A proline in a glycine-rich turn marked one edge of the site on the target, a VOC family protein from Ilumatobacter. Beside it lay strands bearing methionines and valines, bordered by charged residues. The binder was a 78-residue minibinder that faced this surface with two helices. All structures and outcomes here were predicted by a model, and none was measured.

Target sequence: MPLTIEWILIDCVDLEAMTSFWCEALDLDCVGTGPSGGHMLVARDGSGRQLGLMPAHGEKTSKNRVHFDLRPDGEQQTEVRRLEGLGAQRIDIGQVDATWVVMADPEGNEFCVLRSLADKEKNRSRDDSDLS

Starting binder sequence: GIRRLTVAQTRRMVRSFLAFVAREVRAAEAEAADDDDESADERRARIRRAARRFLRQAYGRLQRRHGVSPRLLRRLAQ

Each trial made replacements in the running best binder, initially the starting design, and was compared with it.

## Trial 1: E24→L, A28→Q

In the binder's first helix, E24 hydrogen-bonded to the backbone of target S36, G37 and G38 and to the S36 side chain. A28 lay against target P35 and S36. Predicted binding was far weaker, and the model could not place the binder with confidence. Leucine cannot accept hydrogen bonds from that turn, a likely cause, though Q28 may have contributed.

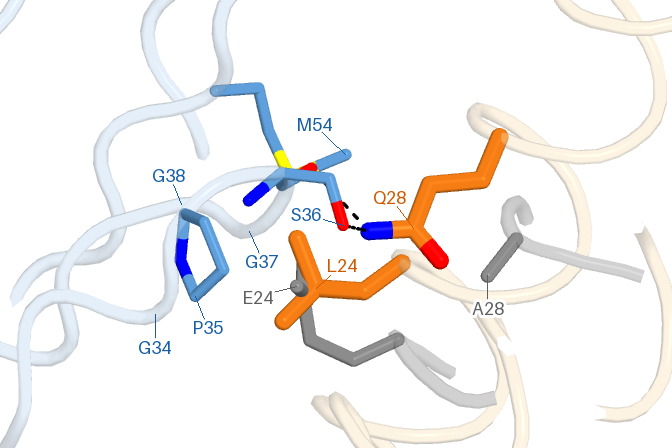
Binder replacements E24→L and A28→Q near target G34 to G38 and M54, with old side chains gray, new ones orange and target residues blue. Throughout, dashed lines are the polar contacts of just the one model drawn; the text follows the consensus of the predictions, so the two can differ.

## Trial 2: S16→I, R61→L

Binder S16 hydrogen-bonded to target E6, W7 and Q50. R61, in the second helix, formed a salt bridge with target D29 and bonded to the A43 backbone. The pair ranked about level with the running best and was dropped. I16 packed against target M40 and Q50, and L61 against D29 and V31, so nonpolar contact may have offset the lost polar bonds.

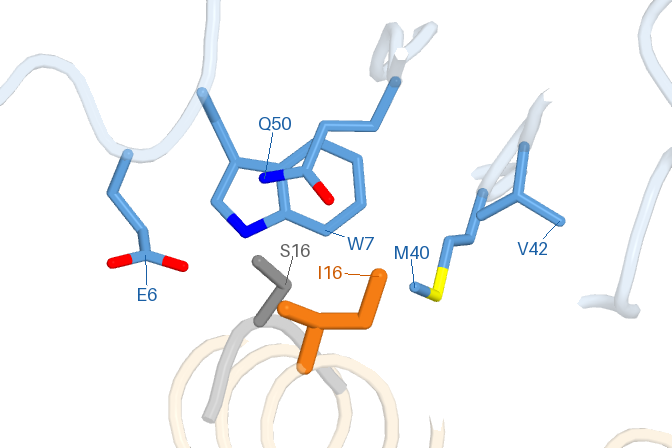
Binder S16→I with target E6, W7, M40, V42 and Q50.

## Trial 3: A28→M, Q57→L

Binder A28 rested on target P35 and S36, while Q57 only grazed V31 and G32. The modelled interaction got weaker. M28 kept the same partners, L57 made little contact, and binder E24 lost its bond to target G37. A larger residue at 28 may have disturbed the fit at the turn.

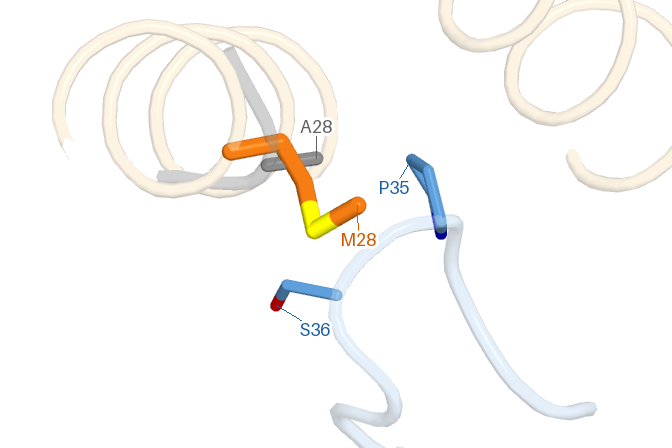
Binder A28→M beside target P35 and S36.

## Trial 4: E24→A, A51→E

Binder E24 held the target's S36 to G38 turn, and A51 brushed target P35. The result was a large predicted loss, with no reliable docking. Alanine offers the turn no side-chain hydrogen bonds, and the new charge near the proline may have added to the cost.

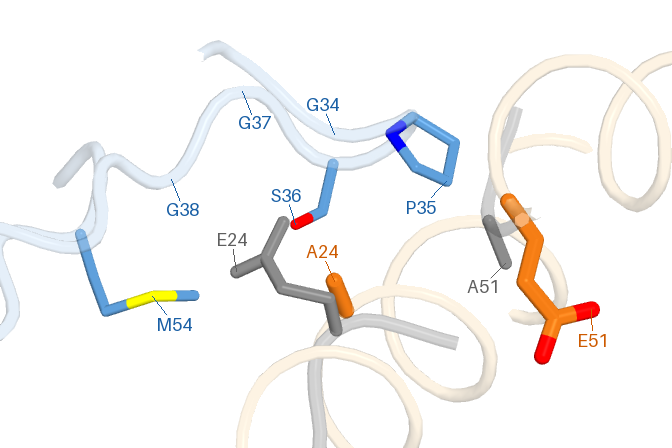
Binder E24→A and A51→E near target G34 to G38 and M54.

## Trial 5: R15→K, E24→Q

Binder R15 formed a salt bridge with target E6, and E24 bonded to the turn. This design was predicted to bind worse. Q24 preserved the bonds to the turn, but K15 found no stable partner and binder S16 lost contact with target W7. Either the missing salt bridge or the loss of charge at 24 could have been responsible.

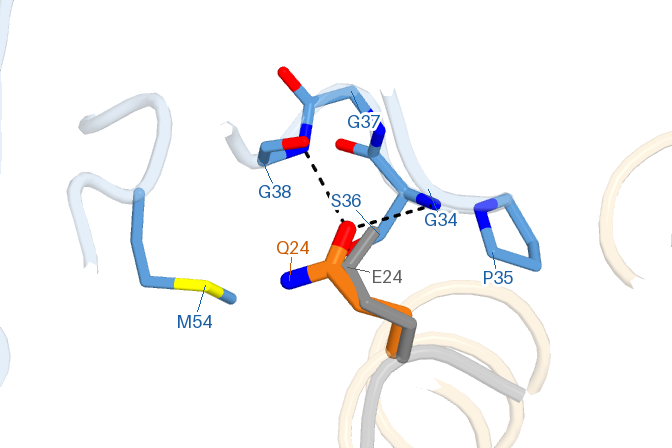
Binder E24→Q with target G34 to G38 and M54.

## Trial 6: T10→V, A50→M

Binder T10 had no lasting contact with the target, whereas A50 touched target P35. A predicted gain made this the running best. V10 stayed clear of the target and M50 still met P35. Elsewhere, binder F17 reached target V42, and F20 reached L9 and G52. The first helix may have settled more snugly, but the replaced residues' own contacts did not explain the gain.

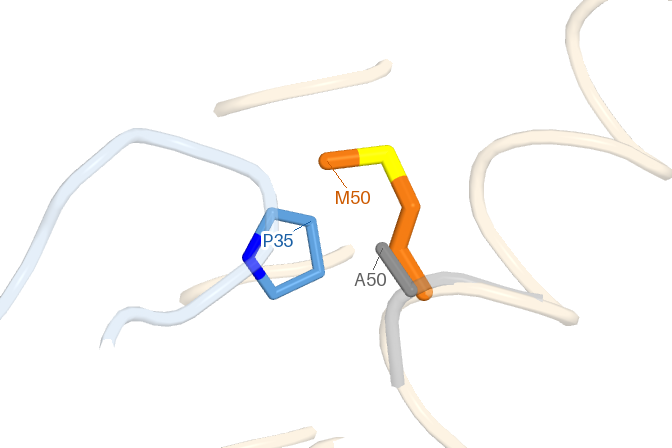
Binder A50→M against target P35.

## Trial 7: F20→V, I47→M

Binder F20 sat among target W7, L9, G38, H39, M40, G52 and M54, and I47 touched P35. The design ranked far worse, and its placement was uncertain. Valine probably could not fill the broad, largely nonpolar space the ring had occupied, although a cost from M47 could not be excluded.

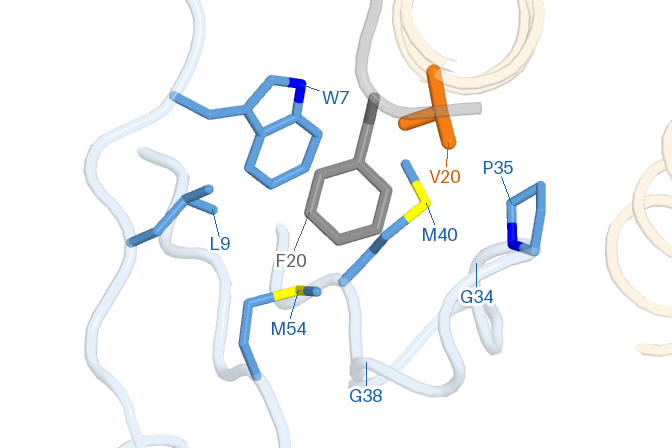
Binder F20→V with target W7, L9, G34, P35, G38, M40 and M54.

## Trial 8: E24→D, A51→S

Binder E24 bonded to the backbone of target S36, G37 and G38, while A51 skimmed P35. Predicted binding was essentially unchanged, so neither replacement was kept. D24 still bonded to target S36 and G38, though not G37, and S51 remained peripheral. A shorter carboxylate apparently sufficed, consistent with backbone NH groups favoring a negative partner.

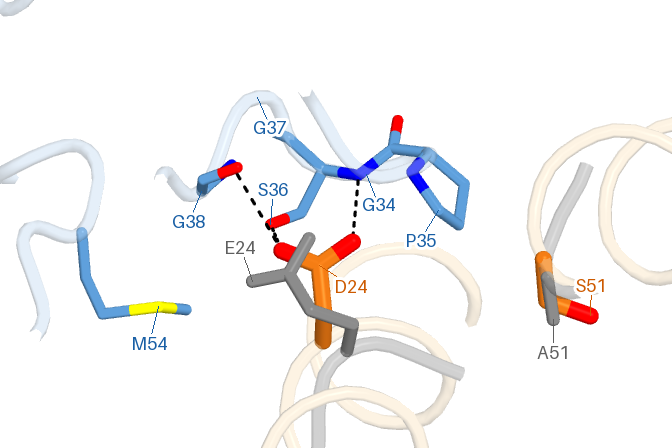
Binder E24→D and A51→S near target G34 to G38 and M54.

## Trial 9: Q9→S, F54→Y

Binder Q9 lightly touched target G46, and F54 covered target V31 to G34 and M40. The ranking hardly moved, and the running best stood. S9 had no regular contact. Y54 retained the ring's packing and added bonds to the backbone of target G32, G38 and M40, which may only have repaid the cost of taking a hydroxyl out of water.

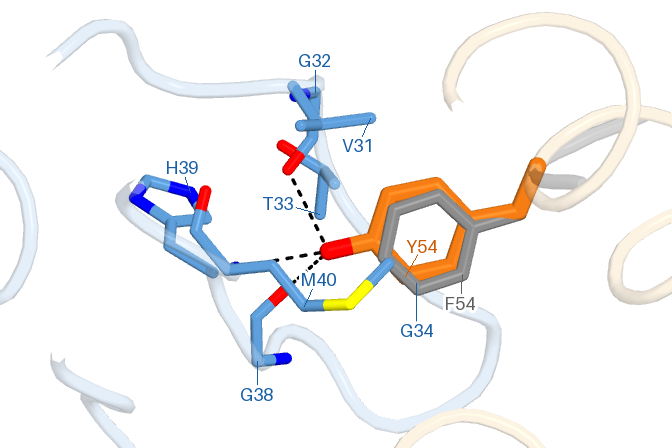
Binder F54→Y with target V31 to G34, G38, H39 and M40.

## Trial 10: A58→V, R61→W

Binder A58 scarcely reached target V31 and M40. R61 lay against target D29 and V31, with a salt bridge to D29 and a bond to the A43 backbone. The modelled interaction got stronger, and both replacements were carried forward. V58 packed against target V31 and M40, while W61 hydrogen-bonded to D29 and covered V31 and V42. Together they probably buried this nonpolar patch more fully.

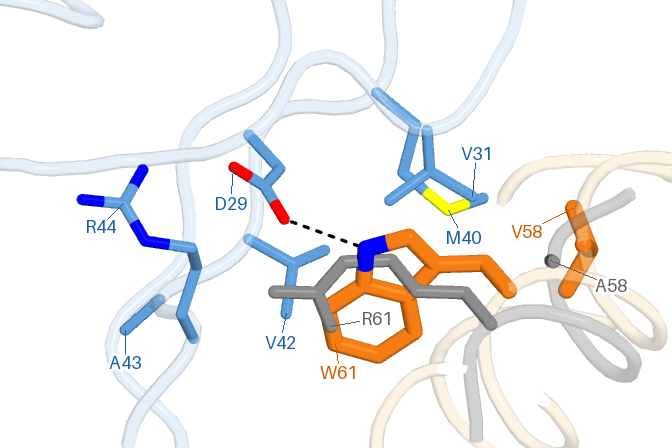
Binder R61→W and A58→V with target D29, V31, M40 and V42 to R44.

## Trial 11: E24→Q, I47→Y

Binder E24 bonded to the target's turn, and I47 now only grazed target P35. Predicted binding fell sharply. Q24 kept the backbone bonds to the turn, and Y47 made no consistent target contact. Glutamine had now appeared in two losses, hinting that charge mattered at 24, but the contacts did not account for so large a drop.

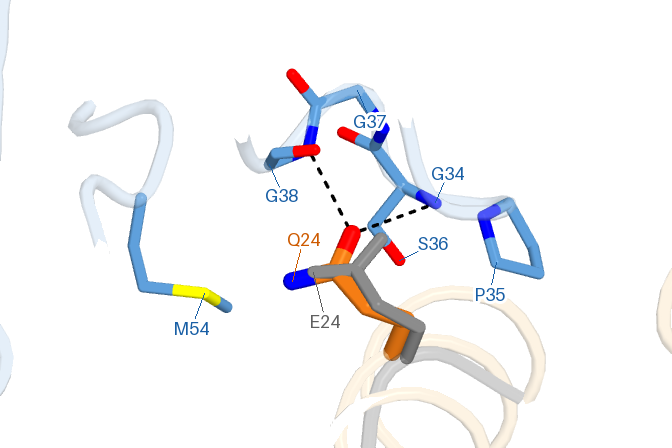
Binder E24→Q beside target G34 to G38 and M54.

## Trial 12: M50→A, Q63→R

Binder M50 leaned on target P35, and Q63 had no settled target contact. There was no clear predicted gain or loss, and the pair was set aside. A50 still touched the proline, and R63 found no partner. Methionine therefore seemed dispensable in this design, which cautioned against crediting it alone for trial 6.

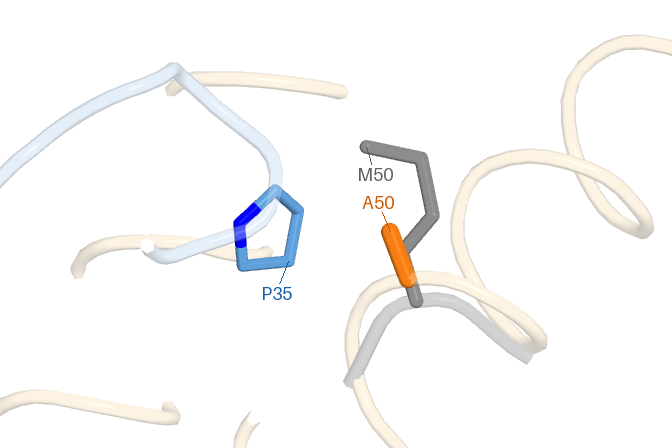
Binder M50→A next to target P35.

## Trial 13: E24→M, F54→A

Binder E24 bonded to the turn, while F54 lay over target G32, T33, G34 and M40. This variant was predicted to bind much worse. M24 touched the turn without hydrogen bonds, and A54 made only faint contact with target T33 and G34. A polar anchor and an aromatic cover were lost together, so their shares could not be separated.

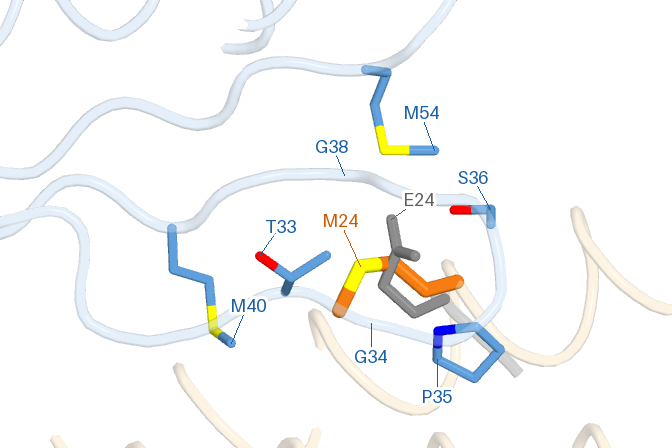
Binder E24→M with target T33 to S36, G38, M40 and M54.

## Trial 14: R3→E, W61→Y

Binder R3, in the N-terminal loop, touched target D45. W61 bonded to target D29 and covered V31 and V42. The modelled interaction held steady, and neither replacement was adopted. E3 lost the loop contact, while Y61 reproduced the tryptophan's contacts. Either ring seemed suitable, since each combines a nonpolar face with a hydrogen-bond donor.

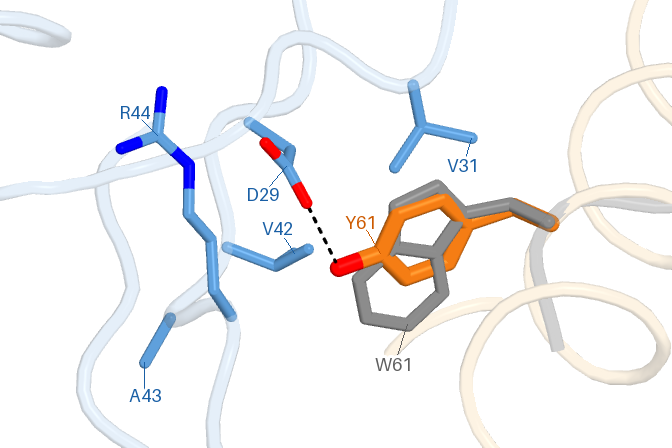
Binder W61→Y with target D29, V31 and V42 to R44.

## Trial 15: R3→Y, E31→S

Binder R3 lay against target D45, and E31, also in a loop, just reached target H57. Predicted binding stayed about the same, leaving the running best in place. Y3 packed against target R44 and D45, and S31 made no stable contact. These loop positions appeared to contribute little.

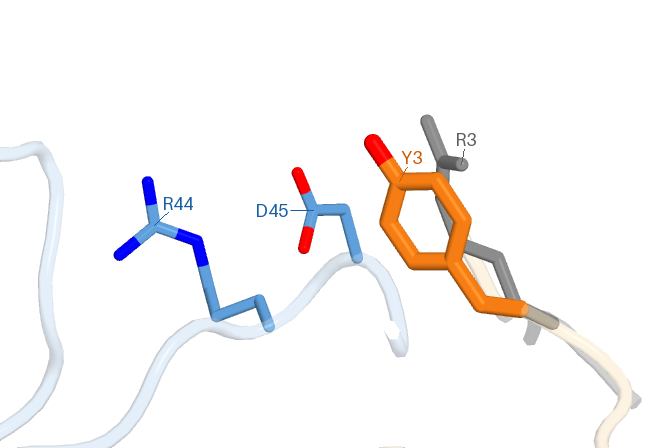
Binder R3→Y beside target R44 and D45.

## Trial 16: M13→K, R65→K

Binder M13 made marginal contact with target V42, and R65 pressed against the like charge of target R44. The design ranked better and became the running best. K13 bonded to the backbone of target A43 and D45. K65 formed a salt bridge with target D29 while still touching R44. Both amines apparently found well-placed oxygen partners, and either could have driven the gain.

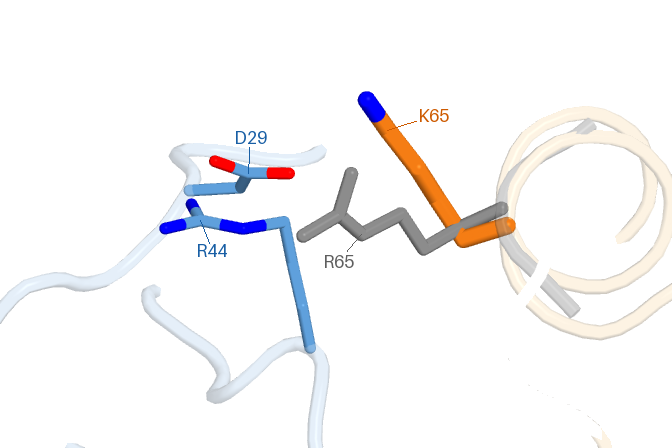
Binder R65→K with target D29 and R44.

## Trial 17: E24→P, F54→E

Binder E24 bonded to the target's turn, and F54 covered target G32 to G34 and M40. A large predicted loss followed. P24 touched only target P35, and binder F20 lost contact with target H39 and G52. E54 bonded to the backbone of target T33 and G34. Proline probably distorted the helix besides removing the bonds to the turn, and a charge beside target M40 may also have been costly.

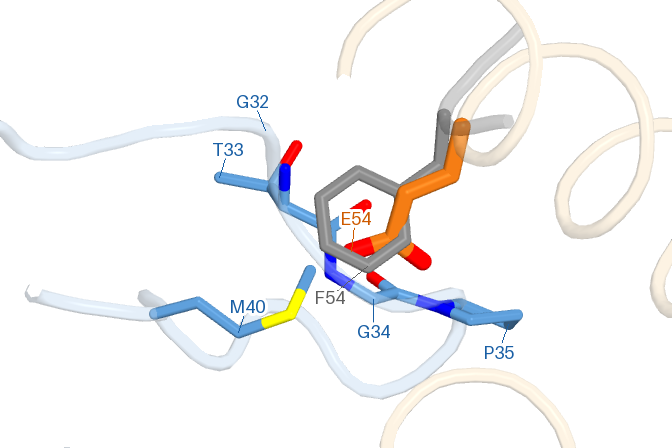
Binder F54→E with target G32 to P35 and M40.

## Trial 18: K13→A, I47→Y

Binder K13 bonded to the backbone of target A43 and D45, while I47 brushed P35. Predicted binding was weaker. Neither new side chain kept a steady hold on the target. Losing the lysine's bonds was a plausible cause, but Y47 had also been present in the loss of trial 11.

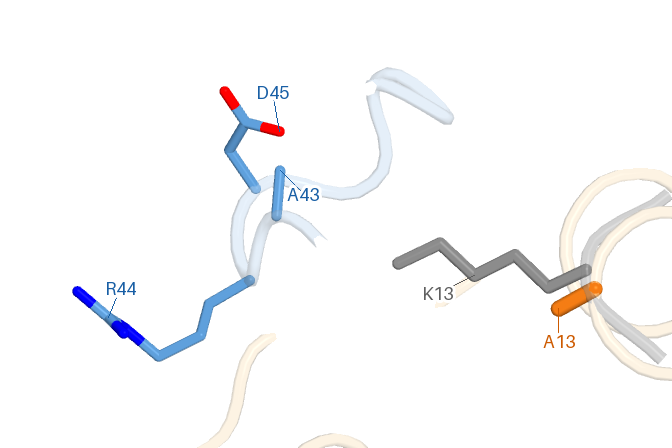
Binder K13→A near target A43, R44 and D45.

## Trial 19: A28→D, M50→R

Binder A28 touched target P35 and S36, and M50 touched P35. The pair ranked worse. Both new residues met the proline, but D28 no longer reached target S36, and binder E24 lost its packing against target G38. Charged groups may have been poor neighbors for the nonpolar proline ring.

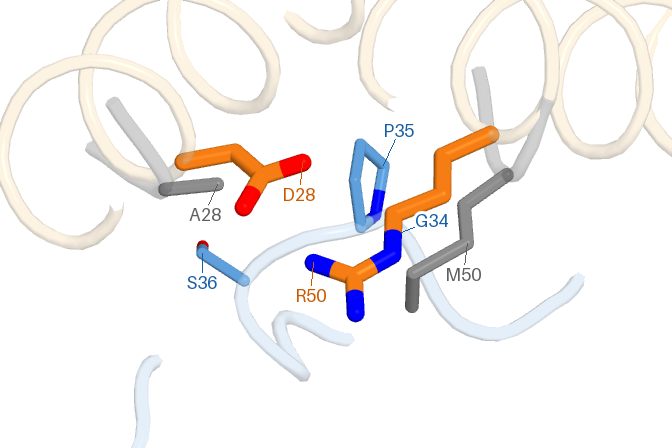
Binder A28→D and M50→R with target G34, P35 and S36.

## The overall best

The design from trial 16 was the overall best, carrying T10→V, M13→K, A50→M, A58→V, R61→W and R65→K. It ranked far better than the start, and its interface was predicted with confidence.

Final binder sequence: GIRRLTVAQVRRKVRSFLAFVAREVRAAEAEAADDDDESADERRARIRRMARRFLRQVYGWLQRKHGVSPRLLRRLAQ

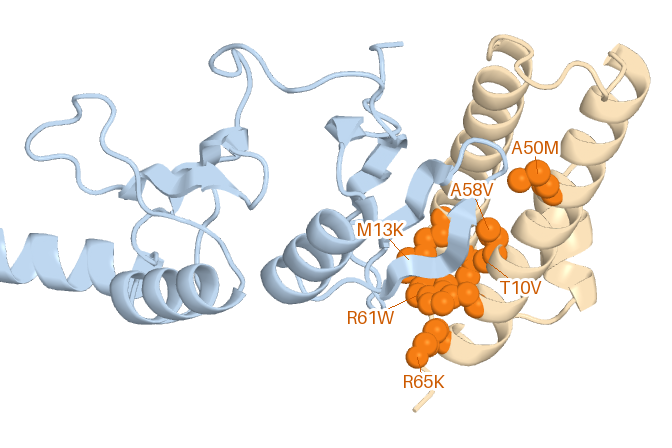
The whole final complex, with the target pale blue, the binder pale orange and side chains that differ from the start as orange spheres.

## What the predictions favored

At the target's S36 to G38 turn, the predictions favored a carboxylate at binder position 24, either glutamate or aspartate. They favored aromatic rings nearby: phenylalanine at 20 among target W7, L9, M40 and M54, and phenylalanine or tyrosine at 54 over the glycine-rich strand.

The patch of target V31, M40 and V42 suited binder V58 together with tryptophan or tyrosine at 61, whose polar group reached target D29. Around the rim, the best design had binder K13 at the backbone of target A43 and D45, K65 at D29 and R15 at E6. Binder positions 3 and 31 seemed tolerant.

The predictions argued against uncharged residues at binder 24, shrinking the rings at 20 or 54, a charge at 54, tyrosine at 47, and bulk or charge at 28 beside target P35. Since replacements always came in pairs, each of these preferences remained an inference.